Mutating a minibinder against a plasmid stabilization protein

The target was a plasmid stabilization protein from Alphaproteobacteria.

Target sequence: MAARQSKAQKETVSRVMHEFKHGELERGHGGKVKNPKQAIAIALSEAGASNQQSPKKNREKLKETKRKERTGRTAQARKEGGGGSTREELYRQAQKAQIPGRSRMDKAALQKALREHHS

Starting binder sequence: QSRAELIEALYKVYPFAEEVVKKNPRNSDEVYELFGEAAVEVMENPEGSRDTIRRLVKKLERVARR

Predicted structure:
């Protein structure tokens, strides 16, 4: 039971290290991550496993990361063409982000808007 | 133990994990899951990080022997 959050964290670290190995892990302004120490730091940060953040901040970070994984905001999901989220899921994300015009957007438009909102 | 020290400890094991994957790429998922488990564990329990890292190395050695 105490390990449920740990399982989600392990999955995120595994994904990030996979992305790093395949040359798919990027920094915020482009540029591939080539330093494994940086890749490990990114993986731990995305998994909400920082020992310098409160447990609450760590949980919020993990929740954000899992939302990105579900909405196709990861490098792997971008290669697969949007990650498999439904339009309904993307619309709920756009509502939370208060994206204007979201009711007129199809799935592809919502994916694009969410990517641009988070950049 | 600081976050930087724990990351450095994981970094020292990472080349071995890569070598295990290179030797048999079919083990890639298992190797990265083992590494991820240890990474989370050392950040959640820094006082036990030496033991966690030691266990990771042993698990990677077992995978490498297959």
């Amino acid at each position: 039971m105490a390990a449920r959050q740990s399982k989600a964290q392990k999955e995120t670290v595994s994904r990030v290290m996979h992305e790093f190995k395949h040359g798919e892990l990027e920094r915020g302004h482009g540029g591939k991550v080539k330093n494994p120490k940086q890749a490990i730091a990114i993986a731990l940060s995305e998994a909400g496993a920082s020992n310098q953040q409160s447990p609450k901040k760590n949980r919020e970070k993990l929740k954000e990361t899992k939302r990105k994984e579900r909405t196709g905001r990861t490098a792997q999901a971008r290669k697969e063409g949007g990650g498999g989220s439904t339009r309904e899921e993307l619309y709920r994300q756009a509502q939370k982000a208060q994206i204007p015009g979201r009711s007129r957007m199809d799935k592809a438009a919502l994916q694009k808007a969410l990517r641009e909102h988070h950049s | 133990q600081s976050r930087a020290e724990l990351i450095e400890a994981l970094y020292k094991v990472y080349p071995f994990a890569e070598e295990v994957v290179k030797k048999n790429p079919r083990n890639s998922d298992e190797v990265y899951e083992l590494f991820g488990e240890a990474a989370v564990e050392v950040m959640e329990n820094p006082e036990g990080s030496r033991d966690t890292i030691r266990r990771l190395v042993k698990k990677l050695e077992r995978v490498a022997r297959r």

All structures and binding outcomes here were predicted by computer rather than measured.

1. The first mutant was Y11M/V21E/F35Q. In the starting binder, Tyr11 rested against target Pro36 and Lys37, Val21 grazed target Lys21, and Phe35 met target Ile40. In silico, affinity declined relative to the start, which remained the working design. The mutant could not be placed reliably on the target. Trading hydrophobic side chains for polar ones may have contributed, but no single mutation could be blamed.

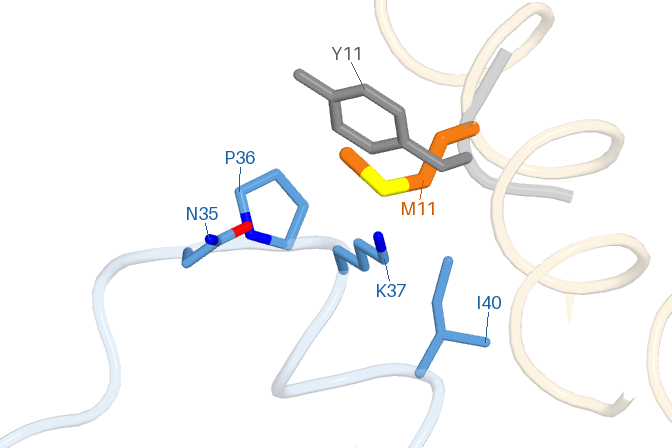
Y11M near target Pro36, Lys37 and Ile40, with the old side chain in gray, the new one in orange and target residues in blue. Only one of the repeated predictions is pictured each time, with dashes for its possible hydrogen bonds; the description keeps to bonds found in a majority of the models.

2. I7Y replaced a binder isoleucine in the first helix that lay against target Ile40 and Ala41. The mutation was predicted to weaken binding and was dropped. No dependable arrangement of the complex emerged, though a plausible explanation was that tyrosine's long, polar-tipped side chain fitted this small aliphatic patch poorly.

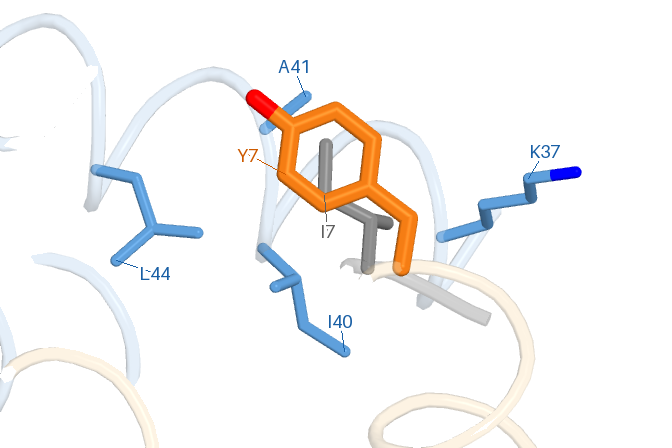
I7Y beside target Lys37, Ile40, Ala41 and Leu44.

3. R3E/E37D/E44R altered three charged binder residues. Arg3 had hydrogen-bonded to the backbone of target Ala41 and touched Gln52, Glu37 had met target Lys10, and Glu44 had hydrogen-bonded to target Ser6. Put simply, the mutant was expected to stick about as before, and it was not kept. Binder Glu3 lay along target Ser50 to Gln52, hydrogen-bonding to Ser50 and the Asn51 backbone. Binder Asp37 still met target Lys10, and binder Arg44 bonded to target Ser6, Gln9 and the Ala2 backbone. Binder Asp29, however, lost its hydrogen bond to target His18, so gains and losses may have cancelled.

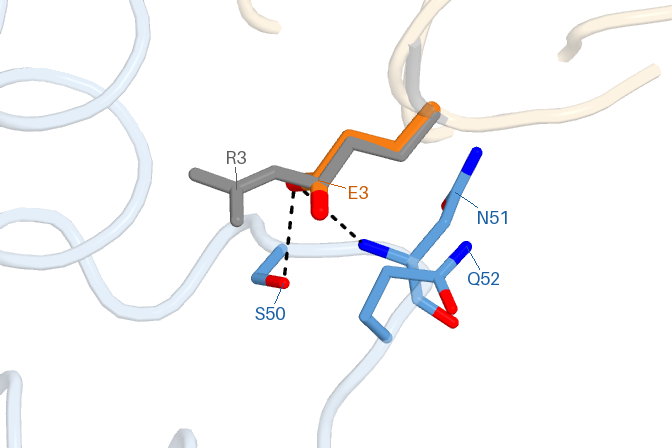
R3E with target Ser50, Asn51 and Gln52, the old binder overlaid on the new pose.

4. E8Y/Y14L changed binder Glu8, which formed a salt bridge with target Lys37, and binder Tyr14, which nestled against target Met17, Phe20 and Pro36. The resulting binder was predicted to grip less firmly than the working design and was set aside. Its contacts were uncertain. Leucine may have covered that broad hydrophobic patch less well than a ring, although the change at position 8 could also have mattered.

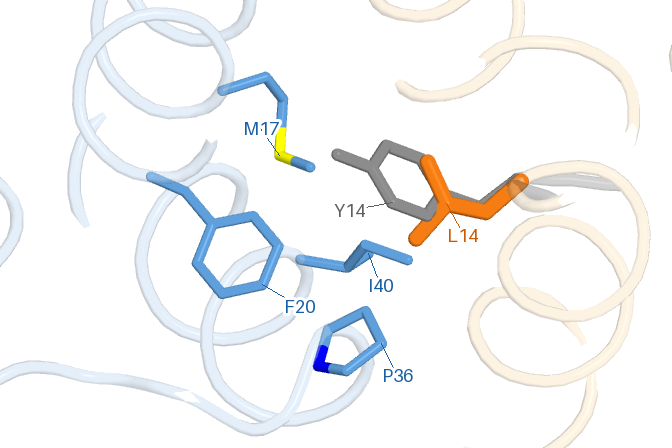
Y14L overlaid on the earlier pose, with target Met17, Phe20, Pro36 and Ile40.

5. Y11F removed only the hydroxyl from binder Tyr11, the neighbor of target Pro36 and Lys37. The prediction was a worse binder, so the working design stood. No trustworthy complex was obtained, and the tyrosine had shown no hydrogen bond to the target, so the contacts did not explain the loss.

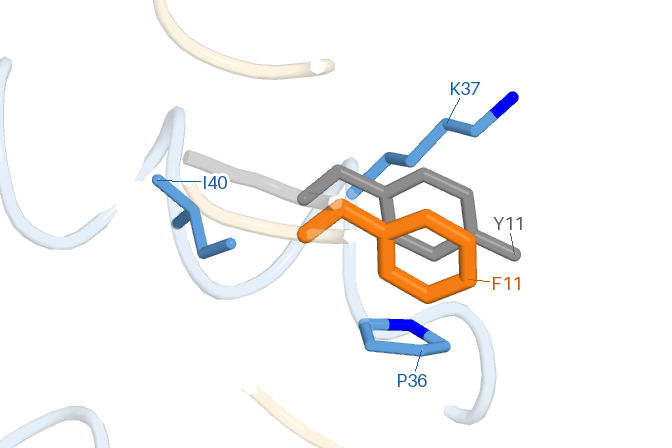
Y11F next to target Pro36, Lys37 and Ile40.

6. F35I/V40K changed the binder's second helix, where Phe35 touched target Ile40 and Val40 touched target Gln9. The pair disfavored modelled binding and was discarded. The mutant's position on the target was unresolved. Isoleucine may have lacked the ring's reach, or the new lysine may have been repelled by nearby target Lys10.

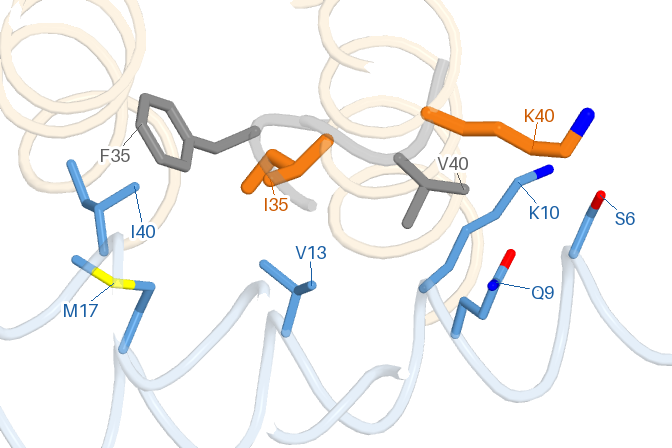
F35I/V40K with target Gln9, Lys10, Val13, Met17 and Ile40.

7. E44R, now alone, reversed the charge of the binder residue that hydrogen-bonded to target Ser6. Computed affinity improved, and this mutant became the working design. Binder Arg44 made no lasting target contact; elsewhere, binder Phe35 gained contact with target Met17, and binder Asp29 lost its bond to target His18. The arginine's own contacts offered no explanation, though a small shift in the binder's seating might have helped.

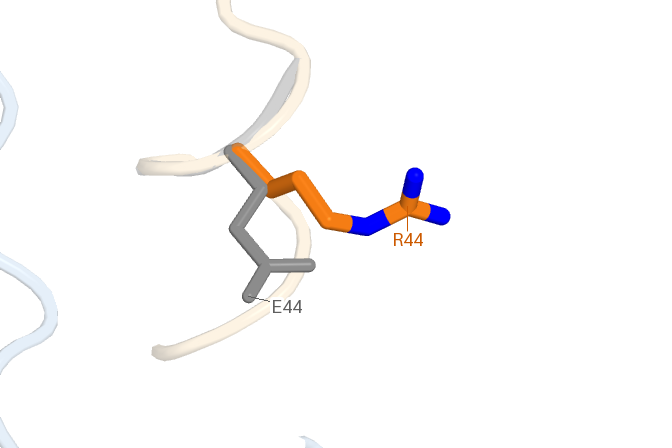
E44R, with no target residue close enough to be drawn.

8. E8P/L10V/Y11E altered a stretch of the binder's first helix. Glu8 had paired with target Lys37, Leu10 had met target Ile40, and Tyr11 had lain against target Pro36 and Lys37. These mutations weakened predicted binding and were not retained. No clear binding mode emerged. Proline, which lacks a backbone amide hydrogen, could have disturbed the helix, and the shorter valine could have fallen short of target Ile40.

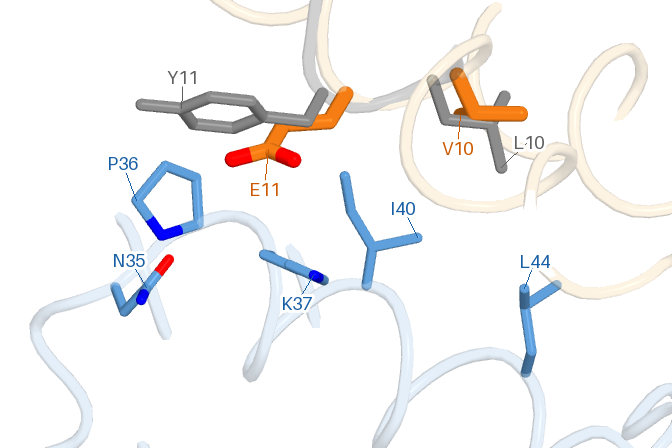
L10V/Y11E near target Pro36, Lys37, Ile40 and Leu44.

9. R3F/G36F put rings in place of binder Arg3, which now leaned on target Asn51 and Gln52, and binder Gly36, which skimmed target Lys10 and Val13. In short, the mutant was expected to stick far less tightly, and it was dropped. Its placement was unreliable. A glycine facing a partner helix often leaves little room, so crowding was a likely cause, but a ring may also have suited the polar target loop poorly.

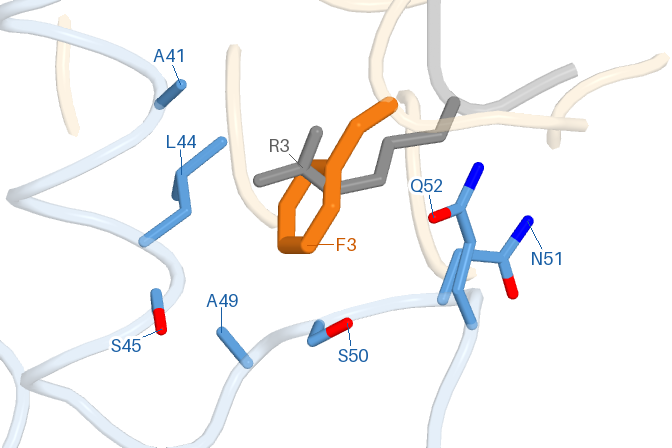
R3F beside target Ala41, Leu44, Ser50, Asn51 and Gln52.

10. F35E substituted an acid for binder Phe35, which contacted target Met17 and Ile40. This yielded a binder modelled to grip far less firmly, and the phenylalanine stayed. Although no new contacts could be assigned, the single mutation isolated the position. Burying a charge against two hydrophobic side chains probably cost hydration while giving little back.

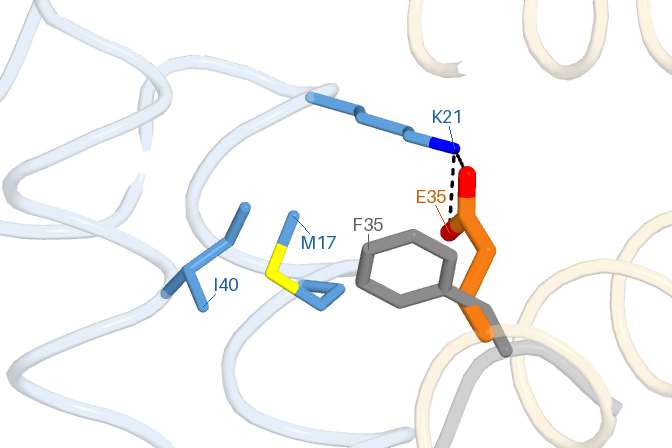
F35E with target Met17, Lys21 and Ile40.

11. Y14M/D29Q/Y32H spanned two binder helices. Tyr14 had covered target Met17, Phe20 and Pro36; Asp29 had brushed target Ser14 and His18; and Tyr32 had lain across target Ser14, Met17, His18 and Lys21. The computed result was a far worse binder, which was rejected. The complex was poorly defined. Both tyrosines bordered target Met17, so replacing them together may have dismantled a shared aromatic cover.

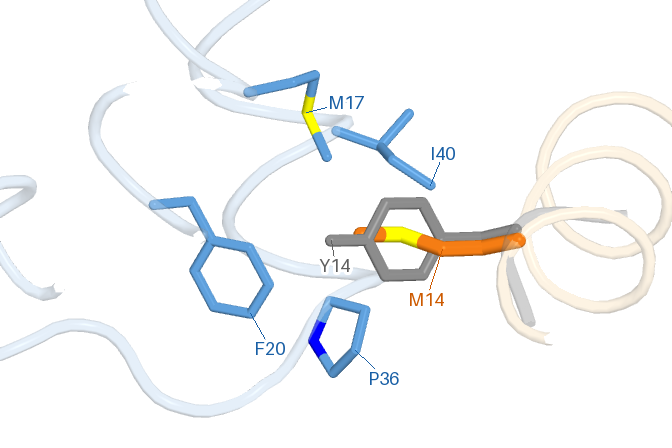
Y14M overlaid on the earlier pose, with target Met17, Phe20, Pro36 and Ile40.

12. R3V/D29H/V40M replaced binder Arg3, next to target Asn51 and Gln52; binder Asp29, at the fringe of target Ser14 and His18; and binder Val40, against target Gln9. The combination was predicted to disfavor binding and was left behind. Without a credible complex, the cause stayed open. Valine's side chain could offer the target loop no hydrogen bonds, and methionine may have been too long for its site.

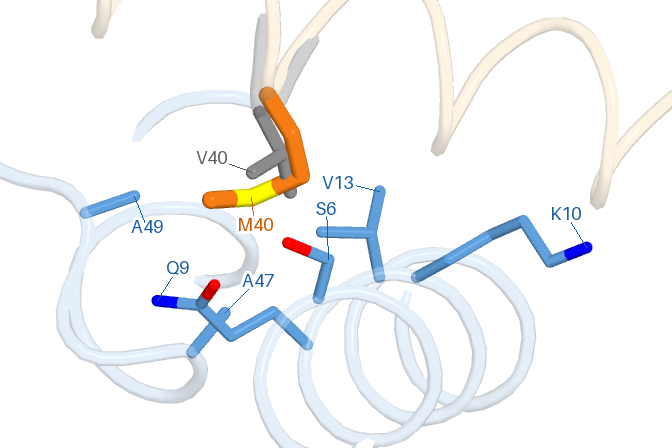
V40M near target Ser6, Gln9, Lys10 and Val13.

13. A39L enlarged binder Ala39, which only just reached target Val13 and Leu44. In silico, affinity fell sharply, and the working design was unchanged. The mutant had no convincing position on the target. Alanine's light contact probably reflected a narrow gap between helices, which leucine's bulk would have forced apart.

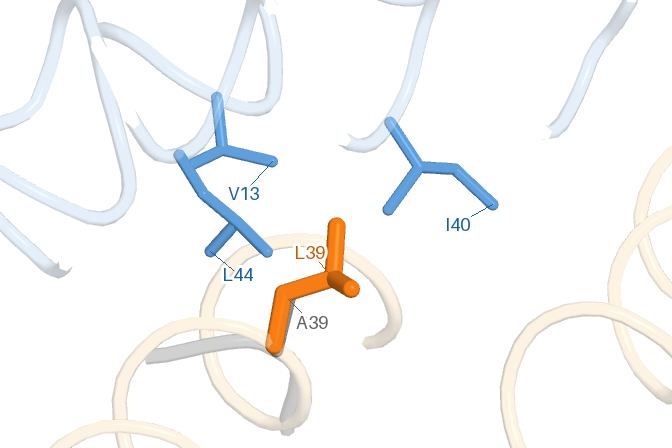
A39L overlaid on the earlier pose, with target Val13, Ile40 and Leu44.

14. E18N/Y32I/A39V changed binder Glu18, in faint contact with target Lys21; binder Tyr32, spread over target Ser14, Met17, His18 and Lys21; and binder Ala39, near target Val13 and Leu44. The mutations weakened computed binding and were not adopted. The new contacts could not be trusted. Losing the broad ring and crowding position 39 were both plausible causes, and beta-branched residues also tend to suit helices less well than alanine does.

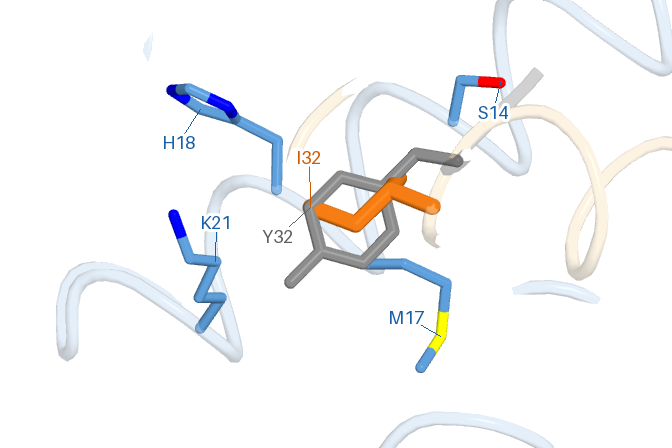
Y32I against target Ser14, Met17, His18 and Lys21.

15. R3E/S28E introduced two glutamates. Binder Arg3 had rested on target Asn51 and Gln52, while binder Ser28 had scarcely reached target His18 and Lys21. Put simply, the mutant was predicted to stick far more tightly, and it became the working design. Binder Glu3 settled along target Ser50 to Gln52, hydrogen-bonding to Ser50 and the Asn51 backbone. Binder Glu28 hydrogen-bonded to target His18 and His22, and binder Glu18 gained a salt bridge with target Lys21. Carboxylates apparently suited these hydrogen-bond donors. R3E had also appeared in the neutral third mutant, however, and neither mutation was tested alone.

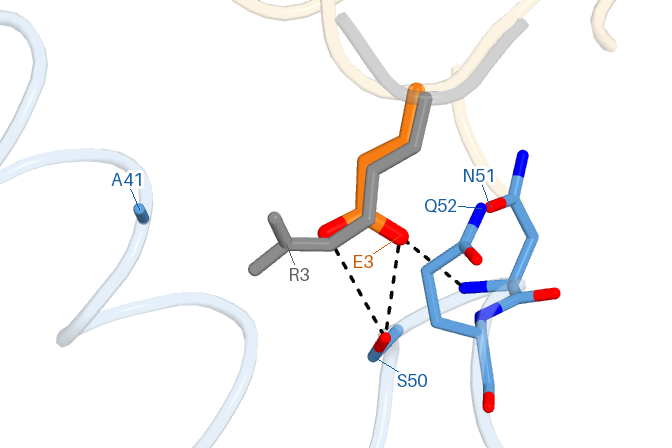
R3E with target Ala41, Ser50, Asn51 and Gln52.

16. K22E/G36A/V40I reversed one charge and added a carbon at each of two sites. Binder Lys22 had lacked a stable partner, binder Gly36 had skimmed target Lys10 and Val13, and binder Val40 had touched target Gln9. The mutant was modelled to grip more firmly and took over as the working design. Binder Glu22 formed a salt bridge with target Lys21, binder Ala36 met target Lys10, Val13 and Ser14, and binder Ile40 reached target Val13 as well as Gln9. Charge pairing and modest gap filling probably outweighed a lost contact between binder Glu37 and target Lys10.

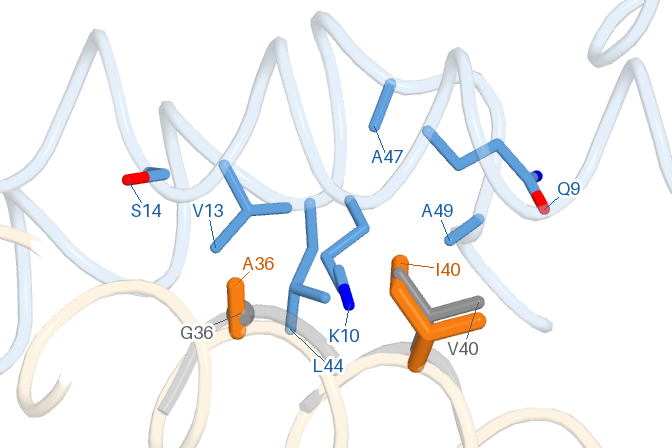
G36A/V40I beside target Gln9, Lys10, Val13 and Ser14.

17. A39K/R44K placed lysines at binder Ala39, still close to target Val13 and Leu44, and binder Arg44, which by now hydrogen-bonded to target Ser6 and Gln9. The prediction was a far worse binder, and neither mutation was kept. No reliable structure of the complex resulted. As with A39L, a long side chain probably did not fit at position 39, here with a charge to bury too, though R44K may have contributed.

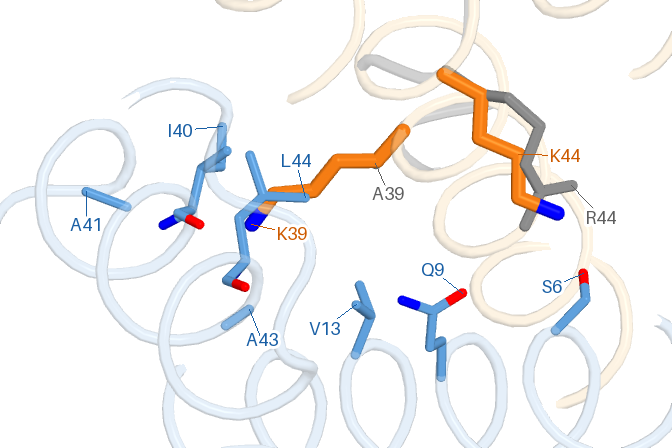
A39K/R44K overlaid on the earlier pose, with target Ser6, Gln9, Val13 and Leu44.

18. E8A/Y11A/E18Y replaced binder Glu8 and Glu18, which formed salt bridges with target Lys37 and Lys21 respectively, and binder Tyr11, which lay against target Pro36 and Lys37. Together the mutations favored predicted binding and were carried forward. Binder Ala8 only grazed target Lys37, binder Ala11 kept both of the tyrosine's partners, and binder Tyr18, Val21 and Glu22 all pressed against target Lys21. Binder Tyr32 gained a backbone hydrogen bond to target Ser14, which binder Ala36 no longer touched. Small, helix-friendly alanines may have let the binder settle closer while the new ring covered the lysine's aliphatic stem, but these effects were not separated.

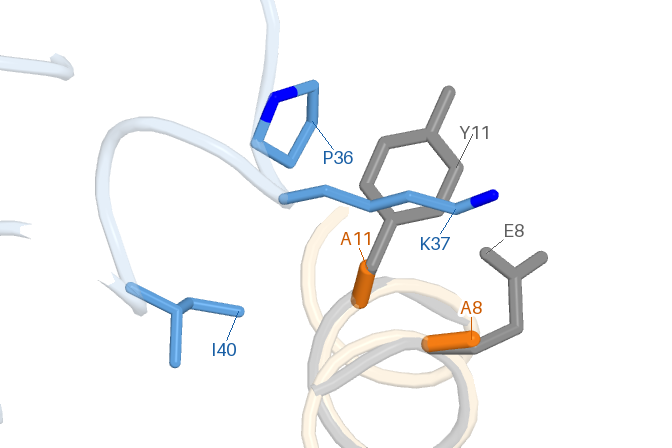
E8A/Y11A with target Pro36, Lys37 and Ile40, the old binder overlaid on the new pose.

The best design overall was mutant 18, which carried R3E/E8A/Y11A/E18Y/K22E/S28E/G36A/V40I/E44R and was predicted to bind far better than the start, with a confidently modelled interface.

Final binder sequence: QSEAELIAALAKVYPFAYEVVEKNPRNEDEVYELFAEAAIEVMRNPEGSRDTIRRLVKKLERVARR

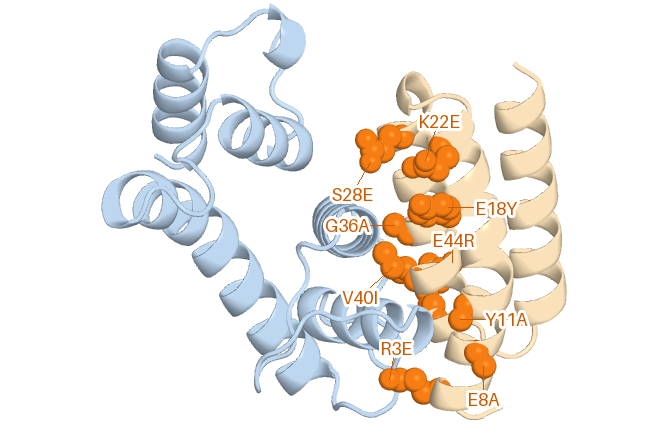
The whole final complex, with the target in pale blue, the binder in pale orange and side chains that differ from the start as orange spheres.

The predictions favored a hydrophobic center, with binder Ile7, Leu10 and Phe35 against target Ile40, binder Tyr14, Tyr32 and Phe35 around target Met17, and binder Met43 on target Leu44. Single mutations argued against tyrosine at binder position 7 and strongly against glutamate at 35. Support for keeping binder Leu10, Tyr14 and Tyr32 came only from combined mutations, and Met43 was never varied.

Near target Val13, the predictions favored closely matched sizes: alanine at binder positions 36 and 39, and isoleucine at 40. Every mutant with a larger residue at 39 fared worse. Binder position 11 followed no simple size rule, since phenylalanine alone was harmful while alanine was accepted alongside other mutations.

Around the rim, the favored designs offered glutamates at binder position 3 for the target's Ser50 to Gln52 loop, at 28 for target His18 and His22, and at 22 for target Lys21, which binder Tyr18 and Val21 also flanked. Arginine was preferred to glutamate at binder position 44 despite its inconsistent contacts, and the salt bridge to target Lys37 appeared dispensable. Overall, the predictions favored keeping the central aromatic rings, pairing these rim sites with acids, and avoiding added bulk or buried charge where the helices met most closely.